# Minibinder design against a bacterial DUF309 protein

An arginine stands out on the target's binding helix, with a tyrosine one turn away and more arginines beside it. The target is a bacterial DUF309 domain-containing protein, and the binder is a helical minibinder of 86 residues.

Target sequence: MPYKGIFSPSHEQIAAACLKPLHPEAERGLRLYNQAKYFQAHEALENAWHAEQEPDRRLYQGILQAGIAFMHARNGYANGVFSMYARCRRWLAPWPDHCRTIDLGKLKSDLRVLVDSVTTLGPNHIQELDPNLFTKISRV

Starting binder: MSEIQREIVEVLERFLYDPEFTQEDAVREIVRRLREHGLSLEDAFELAEFVEDYFEREGYVKAKDAQEQMDIALVAYERELEARAR

Folding the sequences together gives this model.
């Protein structure tokens, strides 16, 4: 299996990608995400991921992995939270705080607050997470 | 393999197969080695990509466990780098 390398799209590619509309399956995915139906959101965002090309598809991959991190937190699986956080931050890093009407800055911040809370509580106490940490994706 | 690549693979192999070497031990050892080699967070994520490919290519049954452990260590390293910047 070949080495994957760093995801480094050009600034021009990112700017062009962010001007495009959200894929219809991604629109559906975000609605499901905001209903805390993270697994169904993952499936919808995955459909959007498969329907688009590089680099655009990685925006959706990052969002679906963020949703899976929240799902793991709800299900009490601290290791899953950490692993999905590590993976999605790689895919989301090149994208600006606002892209395709999505407030990615807030998503990244909310996800980081979740990870910090899981870290502070410890893996044996993840059931004590503040339910207000399970935030919605904001649109602009 | 580079020196840091070999070191991380060895720590993860120990995690996978030494029942007395815990997740916490592996995290501590990985973070220590990343710190000692002075890797940026981006270099550490690039190293994690190599580790993932290595365990899959070599056919380790527990390749996914190694990947997960490395991801956990990267989160810990990120927190250490942030603490030092304060």
């Amino acid at each position: 299996m070949p080495y994957k390398g760093i995801f480094s799209p050009s600034h021009e590619q990112i700017a062009a990608a962010c001007l495009k509309p959200l894929h219809p399956e991604a629109e559906r995915g975000l609605r499901l995400y905001n209903q805390a139906k993270y697994f169904q959101a993952h499936e919808a965002l995955e459909n959007a991921w498969h329907a688009e090309q590089e680099p655009d598809r990685r925006l959706y991959q990052g969002i679906l992995q963020a949703g899976i991190a929240f799902m793991h937190a709800r299900n009490g699986y601290a290791n899953g939270v950490f692993s999905m956080y590590a993976r999605c931050r790689r895919w989301l890093a090149p994208w600006p705080d606002h892209c395709r009407t999505i407030d990615l800055g807030k998503l990244k911040s909310d996800l980081r607050v979740l990870v910090d809370s899981v870290t502070t509580l410890g893996p044996n106490h993840i059931q004590e997470l503040d339910p207000n940490l399970f935030t919605k994706i904001s649109r602009v | 393999m580079s020196e840091i690549q070999r070191e991380i693979v060895e720590v993860l192999e120990r995690f996978l197969y030494d029942p007395e070497f815990t997740q916490e031990d592996a995290v501590r050892e990985i973070v220590r080695r990343l710190r000692e080699h002075g890797l940026s967070l981006e270099d550490a994520f690039e190293l994690a990509e190599f580790v993932e490919d290595y365990f899959e290519r070599e056919g380790y049954v527990k390749a996914k466990d190694a990947q997960e452990q490395m991801d956990i260590a990267l989160v810990a390293y990120e927190r250490e780098l942030e603490a030092r910047a304060r």

All structures and effects here come from a structural model and, however plausible, have not been checked by experiment.

At the start, binder helices 3 and 4 face the target's R87, R89 and R90. Helix 3 also meets the target's N-terminal loop, while helix 4 runs past target N79, F82 and Y85 toward R112. Mutations are always in the binder, and each variant is built from and compared with the incumbent, the best design so far.

## 1. I72->F

Predicted affinity falls sharply. Binder I72 rests against target N79, and with phenylalanine there the model cannot place the binder reliably. The ring may be too bulky for this spot.

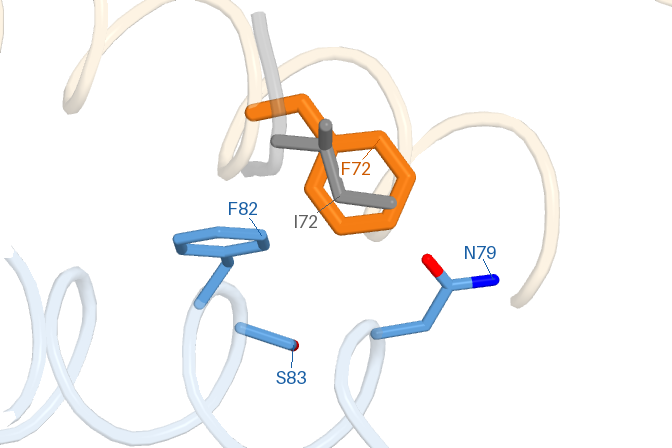
I72->F beside target N79, F82 and S83, with the old side chain gray, the new one orange and target residues blue. Here and below, any dashes link polar atoms that lie close in one sampled model; the text goes by what most predictions agree on, which may be fewer bonds.

## 2. E68->R

This mutation is predicted to be very damaging. Binder E68 only grazes target N79 and S83, yet the variant has no dependable binding mode. A long, positive side chain may be unwelcome near an arginine-rich surface.

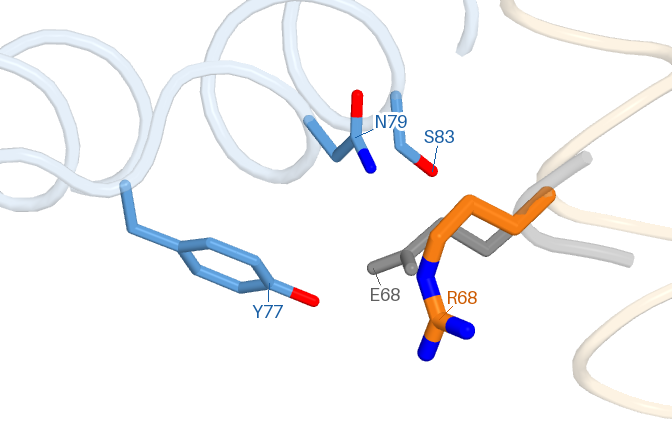
E68->R with target Y77, N79 and S83.

## 3. L41->T + E46->A + E68->H + R79->F

Computed binding goes down steeply, and the binder's placement becomes uncertain. Binder R79 can no longer form its salt bridge with target D116, and alanine shortens the side chain that met target I6. Positions 41 and 68 had only marginal contacts. No single mutation can be blamed.

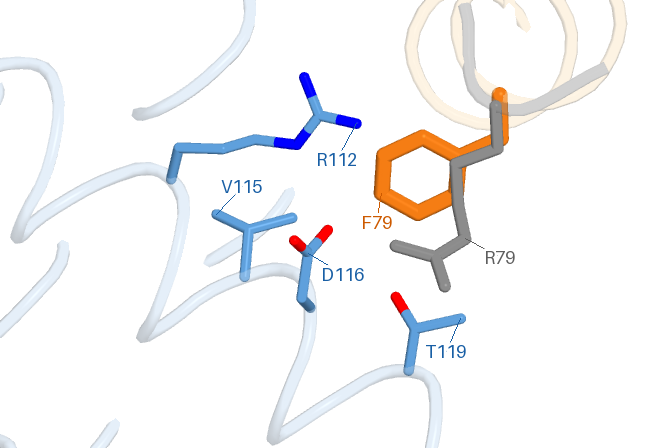
R79->F with target R112, V115, D116 and T119.

## 4. D43->E + F45->D + E68->Q

The variant is expected to be a much stronger binder and becomes the incumbent. Where binder F45 lay against target A86 and R89, D45 forms a salt bridge with R89 and touches R90, a natural match of acid to arginine. Binder Q68 settles against target N79, and L41 closes on R89. Position 43 stays off the interface. The salt bridge is an attractive explanation, but the mutations share the credit.

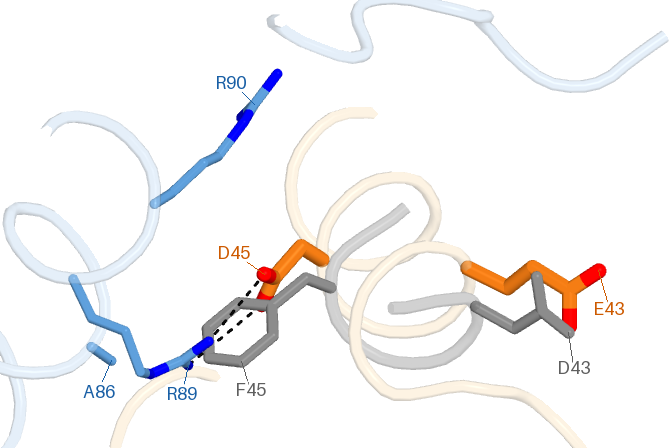
F45->D and D43->E with target A86, R89 and R90.

## 5. E42->Y

Tyrosine here is expected to hurt badly. It touches target I6 just as glutamate did, while binder Q68 loses its contact with target N79. These contacts explain little, though removing an acid may matter against so positive a site.

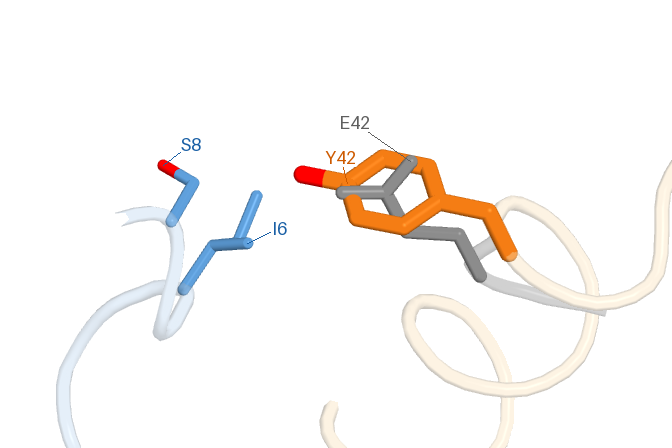
E42->Y with target I6 and S8.

## 6. E42->K + E78->A + E82->A

Predicted affinity falls a long way, and no reliable complex emerges. Binder E78 had a hydrogen bond to target Y85 and a salt bridge with R89, and binder E82 paired with target R112. Alanine can do neither job. Lysine also reverses the charge beside target I6, so the combined loss of acids is a plausible cause.

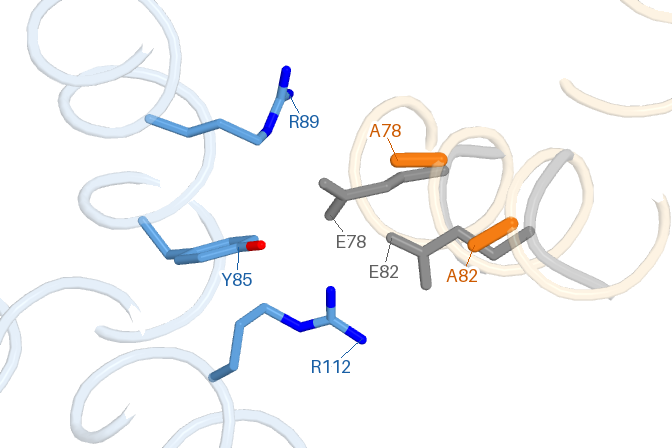
E78->A and E82->A, overlaid on the incumbent's pose, with target Y85, R89 and R112.

## 7. D45->R

Computed binding goes down drastically, leaving the binder without a trustworthy position. An acid that paired with target R89 and touched R90 becomes another arginine. Repulsion in place of attraction is the likely reason.

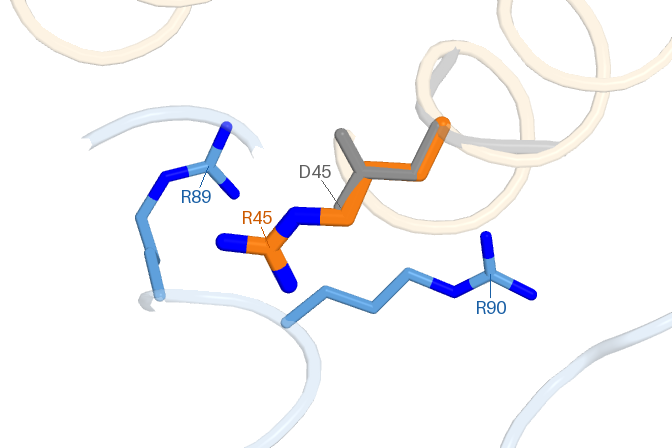
D45->R, overlaid on the incumbent's pose, with target R89 and R90.

## 8. E46->F + E49->A + Q67->H + I72->L

Together these are predicted to be highly damaging. Binder A49 still touches target Y3 but gives up the salt bridge with R90, which binder E52 picks up. Binder F46 adds target Y3 to its I6 contact, L72 reaches target F82 as well as N79, and position 67 remains peripheral. The extra nonpolar contact apparently cannot offset the losses, which include binder Q68's contact with target N79.

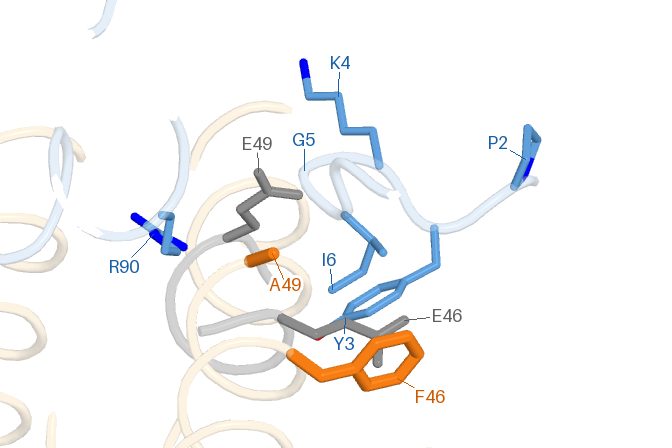
E49->A and E46->F with target P2, Y3, K4, G5, I6 and R90.

## 9. Q5->M + E46->Y + V75->Y + E82->A

A weaker binder is expected. Binder Y75 keeps valine's contacts with target F82 and Y85, reaches V115, and hydrogen bonds to D116 and T119. However, binder A82 loses the salt bridge with target R112, and Q68 leaves target N79. Binder Y46 still meets target I6, and position 5 lies outside the interface. The lost acids may outweigh the new contacts, although Y75's own effect is unknown.

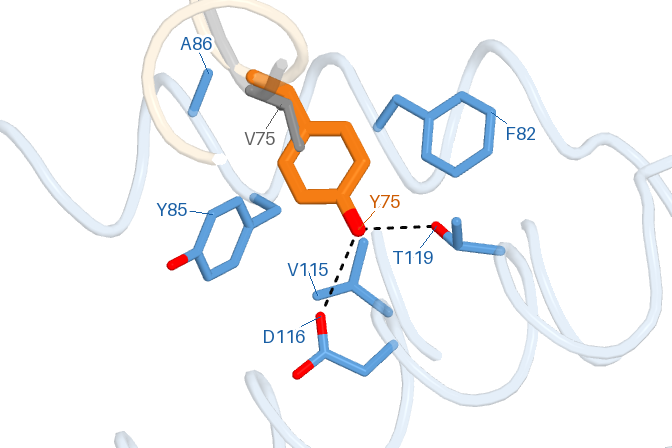
V75->Y with target F82, Y85, A86, V115, D116 and T119.

## 10. D45->W + E46->Y + D71->W + R79->E

Predicted affinity falls severely, and the model finds no convincing arrangement. Tryptophans replace both the binder's partner for target R89 and its D71, which hydrogen bonded to target S83 and paired with R87. Binder E79 puts an acid where arginine paired with target D116, and position 46 loses its charge. Crowding and mismatched charges could both contribute.

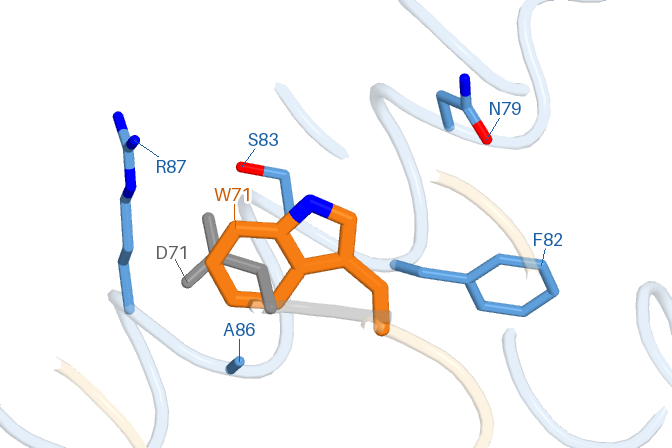
D71->W with target N79, F82, S83, A86 and R87.

## 11. L16->A + F21->Y + A85->R

This set is expected to hurt. None of these binder positions contacts the target steadily, before or after. Elsewhere, binder F50 and R57 gain contacts with target Y3 and M1, while binder R79 fits less closely against target D116. The contacts do not explain the result, and an effect on the binder's own fold is possible.

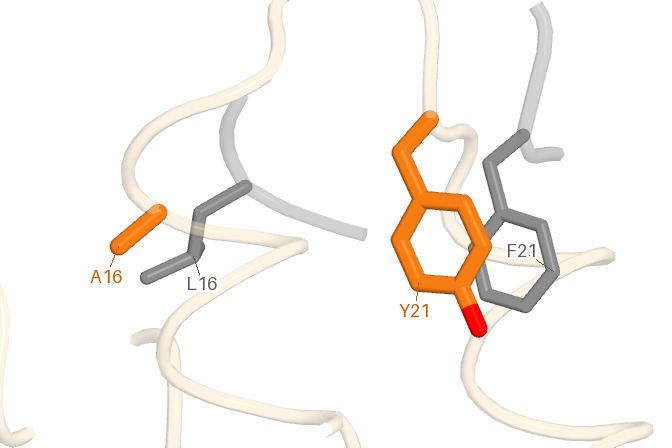
L16->A and F21->Y, with no target residue near enough to draw.

## 12. L41->V

Computed binding goes down markedly. Binder L41 lies against target R89, which the shorter valine hardly reaches. Binder E49, Q68 and E78 also lose close packing with target R90, N79 and Y85 respectively, although V75 gains target A86. Leucine's reach may help seat the wider interface.

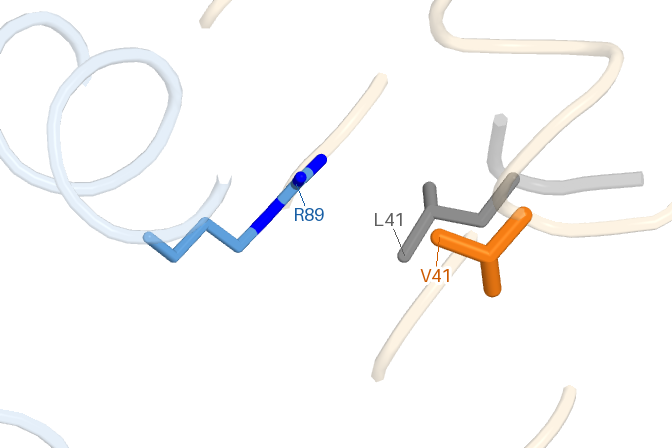
L41->V with target R89.

## 13. Q68->Y

Tyrosine is predicted to be advantageous, and this variant is the new incumbent. Where glutamine lay against target N79, Y68 covers target Y77, N79 and S83 and hydrogen bonds to Y77. A flat ring with a polar tip seems well suited to this uncharged, polar patch. Elsewhere, binder E49 gains a hydrogen bond to the backbone of target Y3, E46 shifts from target I6 to G5, and Q23 loses its bond to target N79.

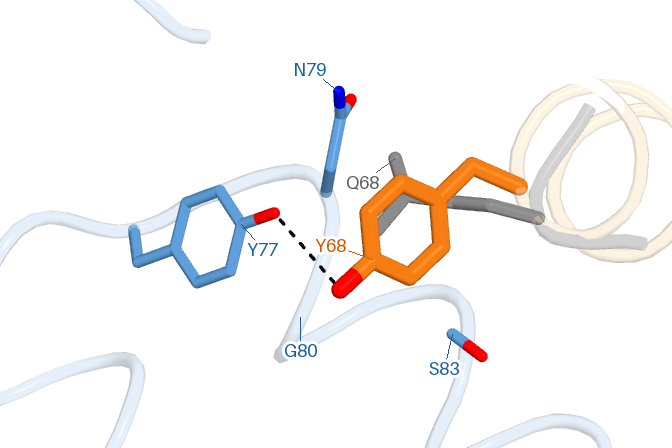
Q68->Y with target Y77, N79, G80 and S83.

## 14. E58->K + Y68->Q + M70->F + L74->I

Predicted affinity rises, so these mutations are carried forward. Binder Q68 covers less surface than tyrosine but keeps the hydrogen bond to target Y77 and the contact with N79. Binder I74 meets target A86 as leucine did, and positions 58 and 70 stay off the interface. Binder Q23 regains its bond to target N79 and E46 bonds to the backbone of target I6, while E78 loses its salt bridge with target R89. The gain may be indirect, and it does not show that glutamine beats tyrosine.

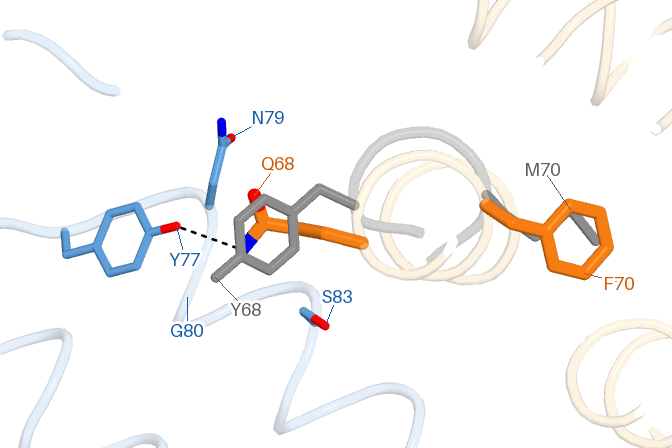
Y68->Q and M70->F with target Y77, N79, G80 and S83.

## 15. D45->N + E46->L + E49->Q + E82->S

The result is expected to be a far weaker binder. Binder positions 45, 49 and 82 lose their salt bridges with target R89, R90 and R112, and L46 only brushes the target's N-terminal loop. Binder N45 hydrogen bonds to target R90, Q49 spreads over target Y3, I6, F7 and W91, and D71 and E78 take up target R90 and R89. Even so, neutral groups appear to be poor substitutes for this set of acids.

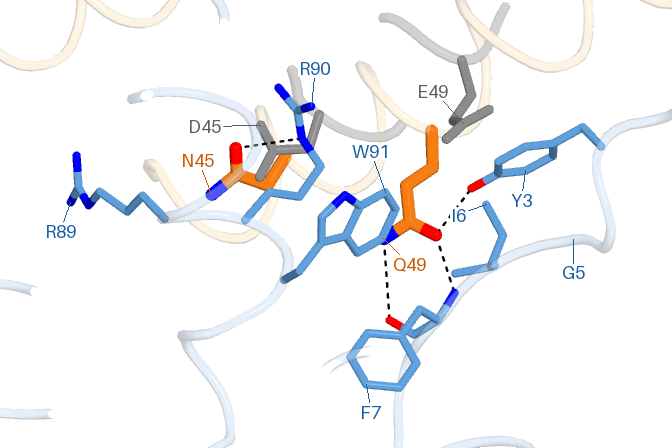
E49->Q and D45->N with target Y3, G5, I6, F7, R89, R90 and W91.

## 16. E42->M + E46->R + Q68->E

Computed binding goes down heavily. Binder E68 keeps glutamine's contacts with target Y77 and N79, and M42 and R46 both still touch target I6. However, position 46 loses its hydrogen bond to the target backbone, and binder E49 loses its salt bridge with target R90. Making helix 3 less negative may be the trouble, though the mutations are not separated.

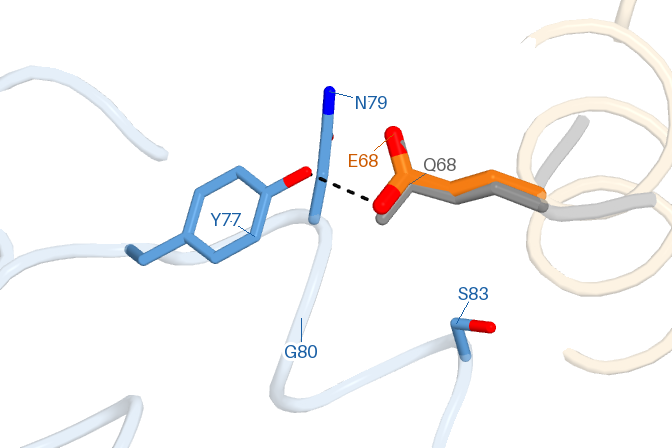
Q68->E with target Y77, N79, G80 and S83.

## 17. E46->A + E52->V + I74->F

These mutations are expected to hurt substantially. Binder A46 no longer reaches target G5 and I6, and V52 gives up the salt bridge with target R87. Binder F74 extends from target A86 to R89, while binder L41 loses its contact with that arginine, perhaps crowded out by the ring. Any of these changes could matter.

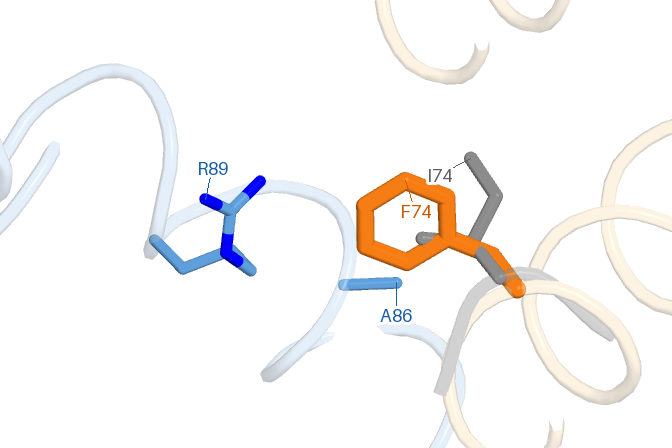
I74->F with target A86 and R89.

## 18. E46->L

Leucine is predicted to be tolerated, with essentially no change, and the incumbent stays. It lies against target G5 and I6 as glutamate did, without the backbone hydrogen bond. Neither that bond nor this charge appears essential, which points to the other mutations as the main cost in variant 15.

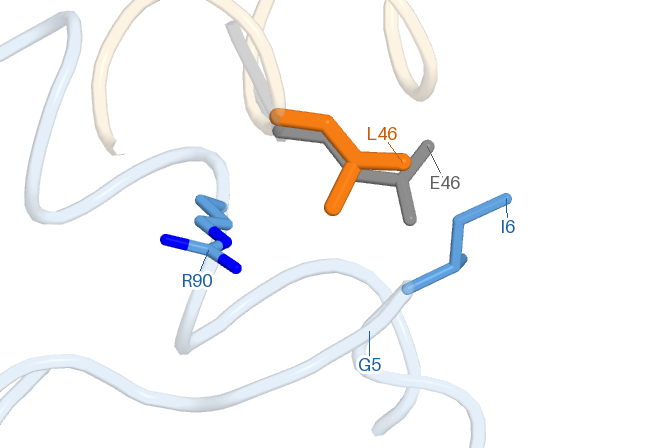
E46->L with target G5, I6 and R90.

## 19. D45->E + A48->I + E52->K + D71->A

Predicted affinity falls greatly, and the binding mode is left unresolved. Binder E52 and D71 both paired with target R87, and they become a like charge and a small nonpolar residue. Binder I48 adds bulk near the same arginine. E45 keeps its charge, so disruption around target R87 is the likelier explanation.

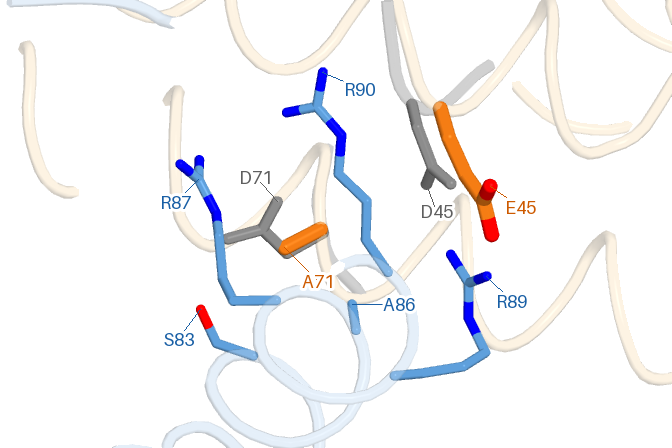
D71->A and D45->E, overlaid on the incumbent's pose, with target S83, A86, R87, R89 and R90.

## The best design

Variant 14 is the best overall, carrying D43->E + F45->D + E58->K + E68->Q + M70->F + L74->I relative to the start. It is expected to be a much stronger binder than the starting design, and its interface is modelled with confidence.

Final binder: MSEIQREIVEVLERFLYDPEFTQEDAVREIVRRLREHGLSLEEADELAEFVEDYFERKGYVKAKDAQQQFDIAIVAYERELEARAR

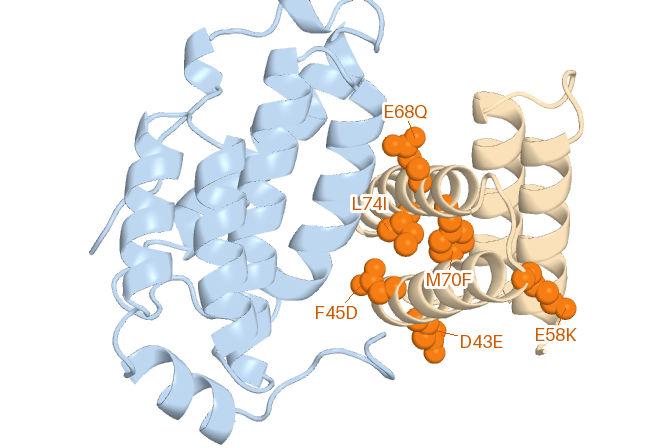
The final complex, with the target pale blue, the binder pale orange and side chains that differ from the start as orange spheres.

## What the target wants

The predictions favor acids facing the target's arginines: binder D45 for R89, E49 for R90, E52 and D71 for R87, and E82 for R112. Only position 45 is tested alone, by a charge reversal, so support for the others comes from combined mutations.

Around these salt bridges, the favored design uses aliphatic side chains: binder L41 against target R89, I72 against N79, I74 against A86, and V75 against F82 and Y85. At binder position 68, the predictions favor glutamine or tyrosine, both uncharged and able to hydrogen bond to target Y77. Binder Q23 and E78 add hydrogen bonds to target N79 and Y85. Position 46 accepts glutamate or leucine against the target's N-terminal loop.

The predictions argue against arginine at binder positions 45 and 68, phenylalanine at 72, tyrosine at 42 and valine at 41. They also disfavor removing several interface acids at once, even when the replacements touch more of the target.